# Varying a minibinder against a UPF0175 family protein

The target is a UPF0175 family protein from an Archaeoglobales archaeon.

Target sequence: MKTISIEVPDEIKVPEKDLERLVKVELALRLYQKGYVSLGQARRISNLSKWEFLELLSKEKIPVNYDENEFKKDLKVIEQL

Starting binder: SVKKELIEAYEEAYELLKKLKEKGKDTIEGNKYYVQLAKLMESLKNNEPGVEEAIKKLRKKIRAALKEVDS

Predicted structure:
Amino acid sequence: MKTISIEVPDEIKVPEKDLERLVKVELALRLYQKGYVSLGQARRISNLSKWEFLELLSKEKIPVNYDENEFKKDLKVIEQL
Amino acid sequence: SVKKELIEAYEEAYELLKKLKEKGKDTIEGNKYYVQLAKLMESLKNNEPGVEEAIKKLRKKIRAALKEVDS
């Protein structure tokens, strides 16, 4: 597991808990947009559900990198319902 | 069945994505269908009412988009 520490000036009046959540979501979003992480990895970083992360991608106008592997995984999930 | 309806919706949405990429068009509008499909899958897991009708309604939208891409 990797840990990254950043310093934020005290003049920025965002509660630390809210800042942590924002950093995780924004990092996951940009790593996904740049192709560094899979959808599953981005969800784990951001602690968002699949549909929550997909909704965020839609709002940010970031295309889903939906390939044949992701398609087959979704079909397998449906078959198991 | 509801499972079959959802599988076909996913197949149609995937076909739309492939056609948009093939034609070099923006695929961002396709994201909306995947958001709705993921919500419907969750609704099906939770045994919510009206899922099959919602899937059929979504499939109509996807098919209309497929026709637009082909024209």

All structures and outcomes here are computed rather than measured, so real binding may differ.

1. Problem: Characterise the effect of changing the binder's K to R at position 3 and K to E at position 45. Solution: Neutral; predicted binding is about the same. R3 keeps the hydrogen bond to the backbone of target L81 and also reaches I78. E45 rests against L81 as the lysine did, despite its opposite charge. Neither change is kept.

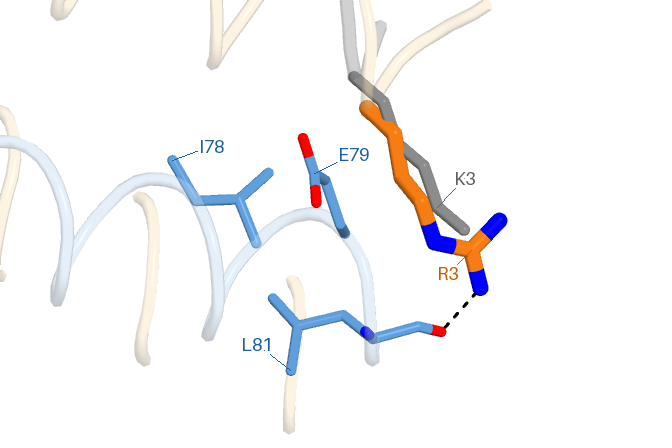
K to R at position 3 near target I78, E79 and L81, with the old side chain gray, the new one orange and target residues blue. Here and below, any dashes link polar atoms that lie close in one sampled model; the description keeps to bonds found in a majority of the models.

2. Problem: Is binding impaired by Y to F at position 14? Solution: No, it is predicted to be preserved. The ring still lies against target Y66, D67, E68 and F71. Removing the hydroxyl costs a hydrogen bond to the E68 backbone, which appears dispensable. Y14 stays.

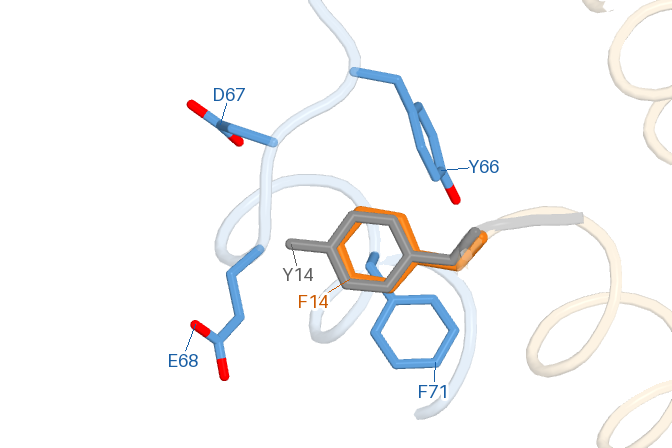
Y to F at position 14, with target Y66, D67, E68 and F71.

3. Problem: Would ordering L to F at position 6 plus A to F at position 38 give me a better binder? Solution: No, a worse one, by prediction. F6 still meets target I78, and F38 adds target K50 to its W51 contact. However, binder M41 loses target V77, and binder L44 loses target L81. Either ring might crowd the interface, and both are dropped.

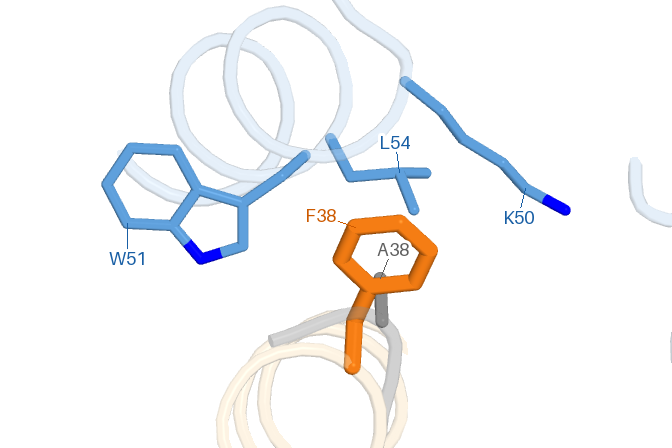
A to F at position 38, with target K50, W51 and L54.

4. Problem: Any binding penalty from V to I at position 35? Solution: None is expected, and no bonus either. The larger side chain touches the same L54 and E55 on the target helix, while binder N31 slips off target S58. The extra carbon finds no new partner and is not kept.

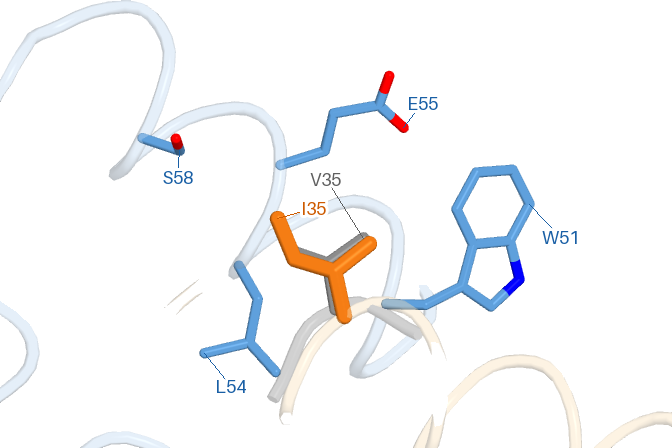
V to I at position 35, with target W51, L54, E55 and S58.

5. Problem: Can you tell me whether L to Y at position 6 damages the interface? Solution: Yes, modelled binding suffers. Y6 keeps target I78, and binder Y10 gains hydrogen bonds to target Y66 and D74. Yet binder M41 and L44 again lose target V77 and L81, suggesting that a ring at position 6 disturbs nearby packing. L6 stays.

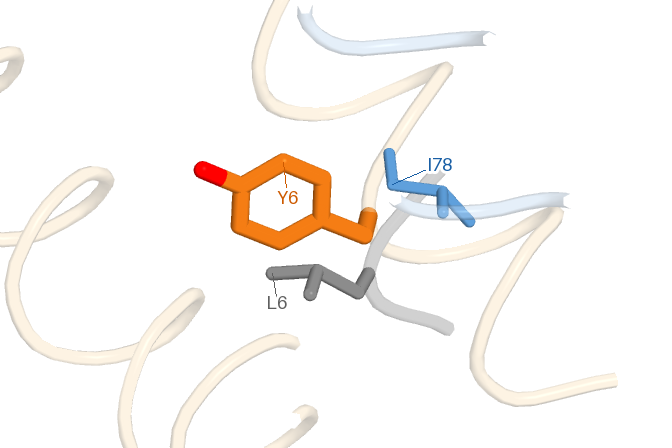
L to Y at position 6, with target I78.

6. Problem: Characterise the effect of T to F at position 27. Solution: Neutral; computed binding is essentially unaltered. In this binder loop, threonine only grazes target P63, whereas phenylalanine settles against it. Elsewhere, binder K3 loses its hydrogen bond to target L81, possibly offsetting the gain. The change is set aside.

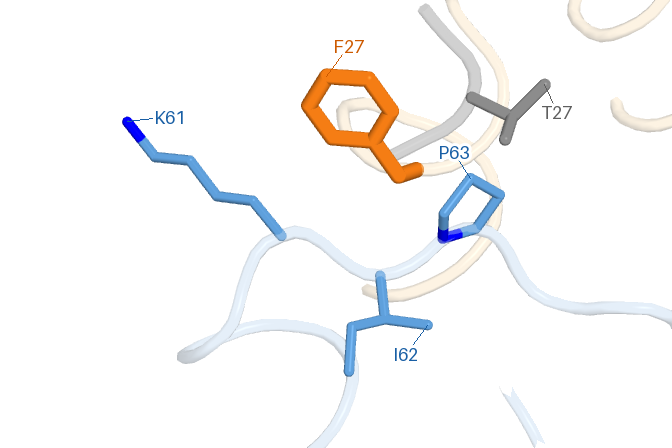
T to F at position 27, with the old binder laid onto the new pose beside target K61, I62 and P63.

7. Problem: Is binding impaired by Y to H at position 14? Solution: No, the prediction is that it holds. The smaller, more polar ring gives up target Y66 and D67 but still touches F71 and E68, hydrogen bonding to the latter. This position seems to accept several kinds of ring. Tyrosine remains.

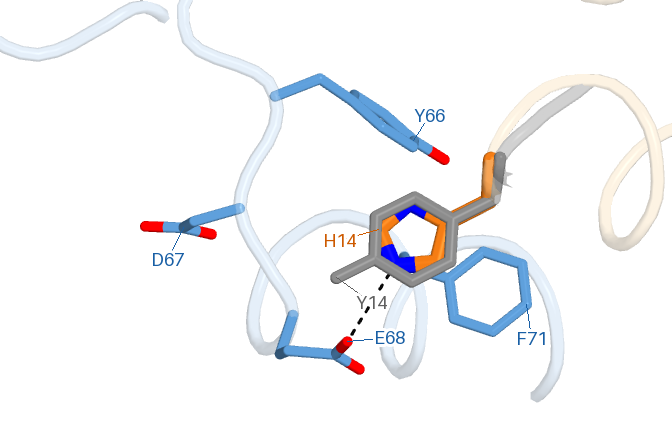
Y to H at position 14, with target Y66, D67, E68 and F71.

8. Problem: Would ordering K to F at position 3 give me a better binder? Solution: No, an equivalent one is predicted. F3 leans on target L81 but cannot hydrogen bond to its backbone, and binder N31 loses target S58. Neither the charge nor the bond at position 3 looks essential. K3 is retained.

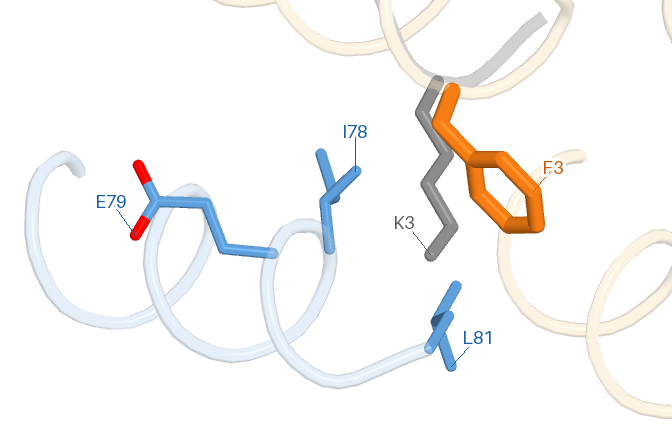
K to F at position 3, with target I78, E79 and L81.

9. Problem: Any binding penalty from M to Y at position 41? Solution: None in the model, but no bonus. Tyrosine covers target V77 and I78 as methionine does and extends to L81, while binder K3 gains a hydrogen bond to the target's E79 backbone. Methionine apparently serves this greasy patch well enough, and it stays.

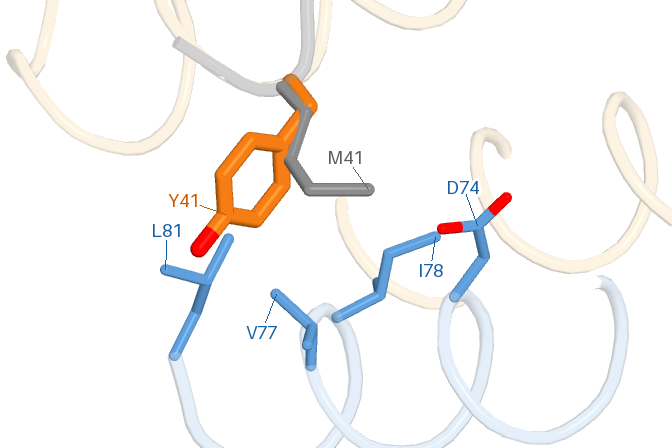
M to Y at position 41, with target D74, V77, I78 and L81.

10. Problem: Can you tell me whether L to N at position 6 damages the interface? Solution: Yes, predicted binding suffers badly. Leucine sits against target I78, but with asparagine the binder has no reliable placement, so there are no new contacts to read. A polar amide probably suits this hydrophobic spot poorly. The change is rejected.

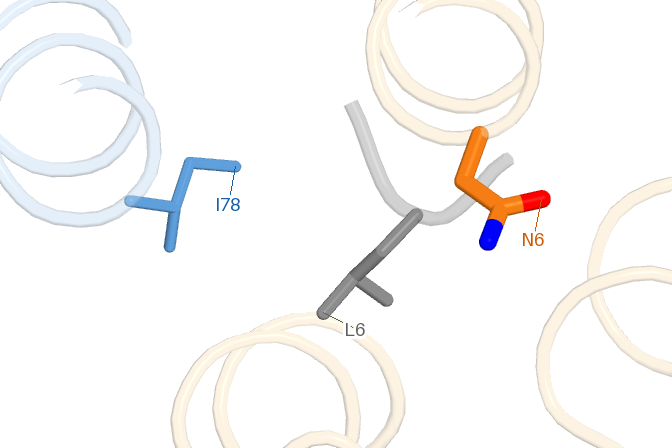
L to N at position 6, with target I78.

11. Problem: Characterise the effect of V to A at position 35. Solution: Favourable; predicted binding improves. Alanine touches target L54 and E55 just as valine does, so the contacts don't explain the gain. Alanine favours helices more than the branched valine or isoleucine, which may help the binder's second helix. This becomes the best design so far.

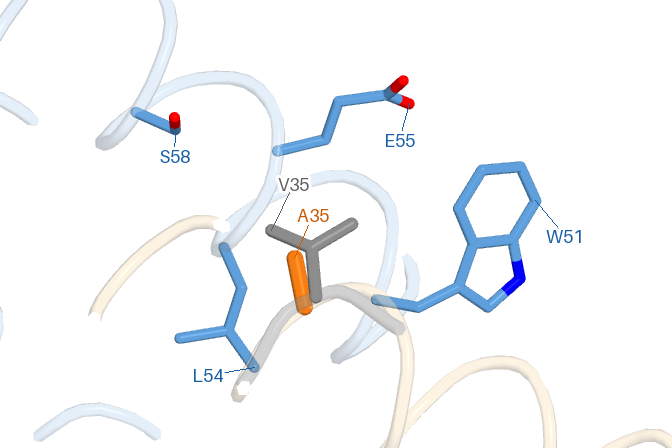
V to A at position 35, with target W51, L54, E55 and S58.

12. Problem: Is binding impaired by N to Q at position 31? Solution: Not at all; it is predicted to be enhanced. Glutamine keeps the hydrogen bonds to the backbone of target I62 and V64 and still touches P63 and V64. It lets go of S58, and binder I28 loses target I62. The longer arm may reach the target loop with less strain. Q31 is carried forward.

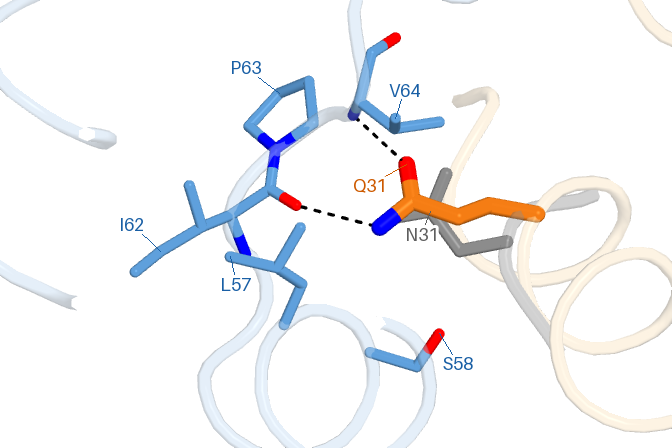
N to Q at position 31, with target L57, S58, I62, P63 and V64.

13. Problem: Would ordering A to F at position 38 alone give me a better binder than I have now? Solution: No, a worse one is expected. The ring reaches beyond target W51 to K50, L54 and D74, but binder Y10 loses its own contact with D74. Despite the wider reach, this space probably suits a small side chain. A38 stays.

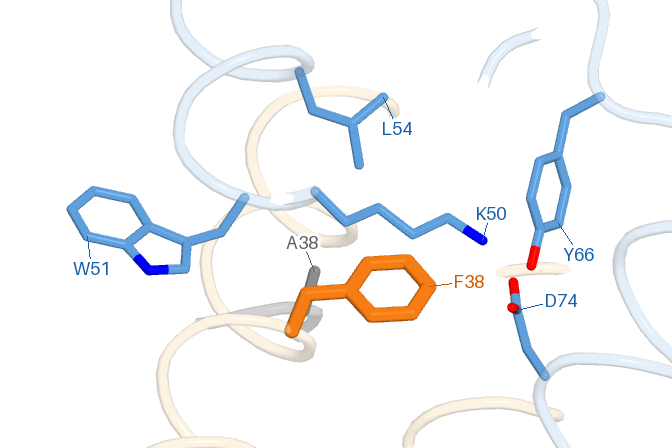
A to F at position 38, with target K50, W51, L54, Y66 and D74.

14. Problem: Any binding penalty from I to K at position 7 together with I to F at position 28? Solution: None; the model gives a bonus. I7 was touching target I78, while K7 only brushes L75 and I78. F28 spreads from target K61 across I62 and P63, and binder Y14 loses its bond to the target's E68 backbone. Fuller cover of the loop may help, but neither change is tested alone. Both join the best design so far.

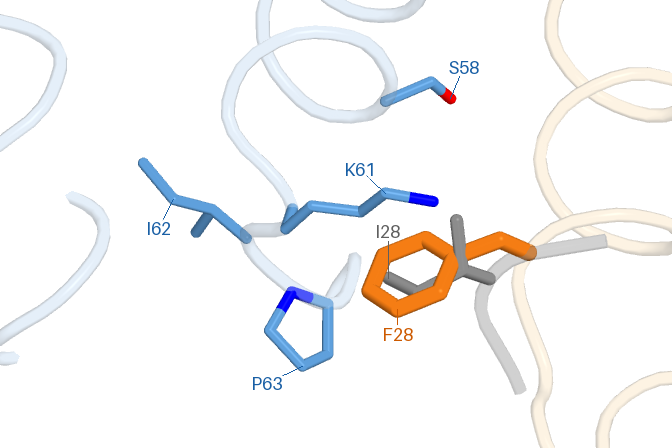
I to F at position 28, with target S58, K61, I62 and P63.

15. Problem: Can you tell me whether Q to A at position 31 damages the interface? Solution: Yes, computed binding suffers. Alanine touches target L57, S58 and V64 but has no amide to bond to the I62 and V64 backbone. Binder F28 also loses target P63, and binder Y34 loses target K50 and V64. The amide seems to anchor this region, so Q31 remains.

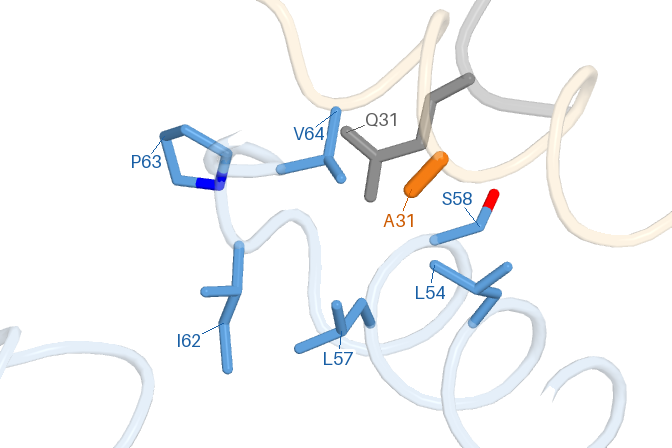
Q to A at position 31, with target L54, L57, S58, I62, P63 and V64.

16. Problem: Characterise the effect of E to L at position 11 combined with Q to N at position 31. Solution: Strongly unfavourable; predicted binding falls far. L11 meets target F71 as glutamate did, and N31 keeps the backbone bonds to target I62 and V64. Binder K7 gains a salt bridge to target E79, but binder F28 loses target I62 and P63. Undoing the helpful glutamine probably contributes, though L11's share is unknown. Both are discarded.

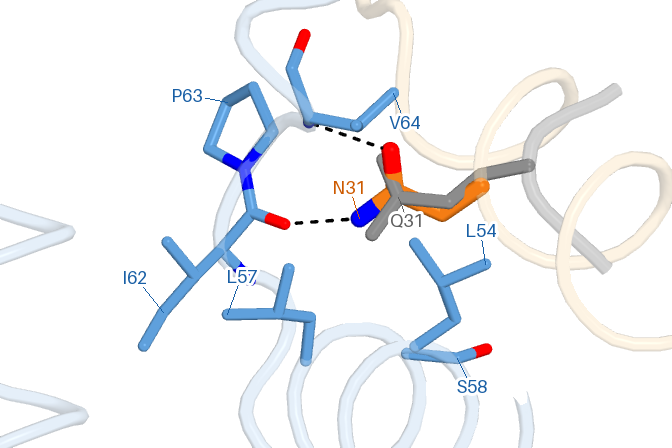
Q to N at position 31, with target L54, L57, S58, I62, P63 and V64.

17. Problem: Is binding impaired by L to F at position 17? Solution: Not at all; modelled binding is enhanced. Leucine touches target Y66, while the broader ring spans both Y66 and V64, plausibly filling out a hydrophobic patch. Binder K21 and Q31 gain hydrogen bonds to target N65 and S58 respectively, and binder Y34 reaches target D74. This is now the best design so far.

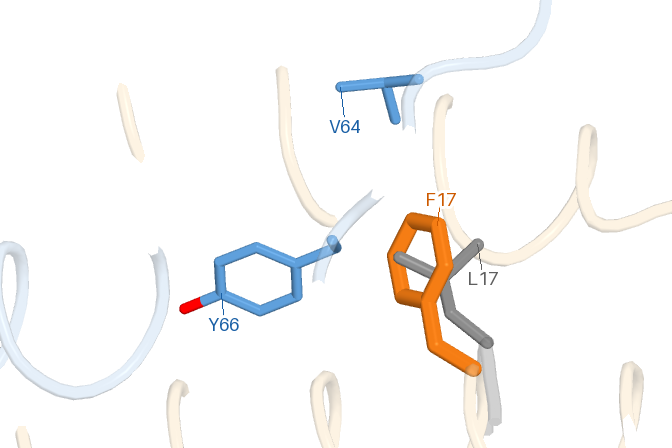
L to F at position 17, with target V64 and Y66.

18. Problem: Would ordering Y to L at position 10 plus K to I at position 21 give me a better binder? Solution: No, an equivalent one, by prediction. L10 keeps target D74 and trades I78 for F71 and L75, while binder K7 settles against target L75, I78 and E79. I21 loses the bond to target N65 and finds no lasting partner. Gains and losses may cancel, and neither change is kept.

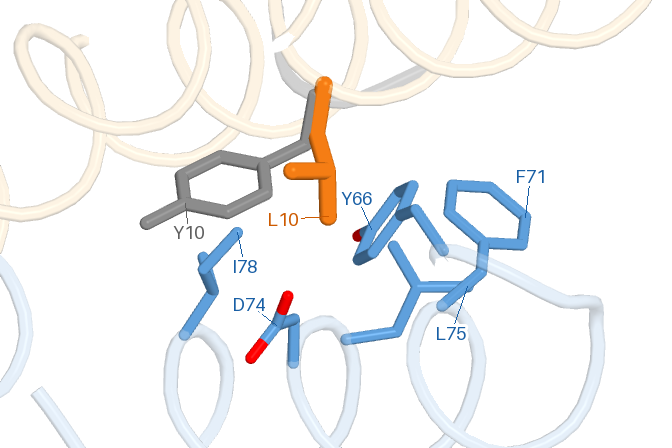
Y to L at position 10, with target Y66, F71, D74, L75 and I78.

The best design overall is variant 17, with a confidently modelled interface and far better predicted binding than the start. It carries I to K at position 7, L to F at 17, I to F at 28, N to Q at 31 and V to A at 35.

Final binder: SVKKELKEAYEEAYELFKKLKEKGKDTFEGQKYYAQLAKLMESLKNNEPGVEEAIKKLRKKIRAALKEVDS

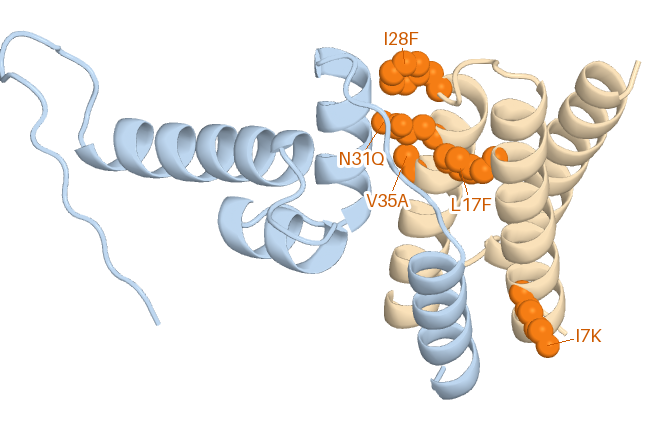
The final complex, with the target pale blue, the binder pale orange and side chains that differ from the start as orange spheres.

What does this target want? Along its loop from K61 to Y66, the predictions favour a binder with glutamine at position 31 to hydrogen bond to the backbone and phenylalanine at 17 to cover V64 and Y66. Phenylalanine at 28 fits here too, though its benefit is seen only alongside K7. Binder Y34, never varied, bridges this loop and the target's K50 and D74.

Facing the target's W51 and L54, the predictions favour alanine at binder positions 35 and 38. The target's V77, I78 and L81 call for hydrophobic partners: leucine at binder position 6, supported by M41 and L44. Positions 3 and 14 are more forgiving. The changes to avoid are a ring or asparagine at 6, a bulky ring at 38 and a shorter side chain at 31.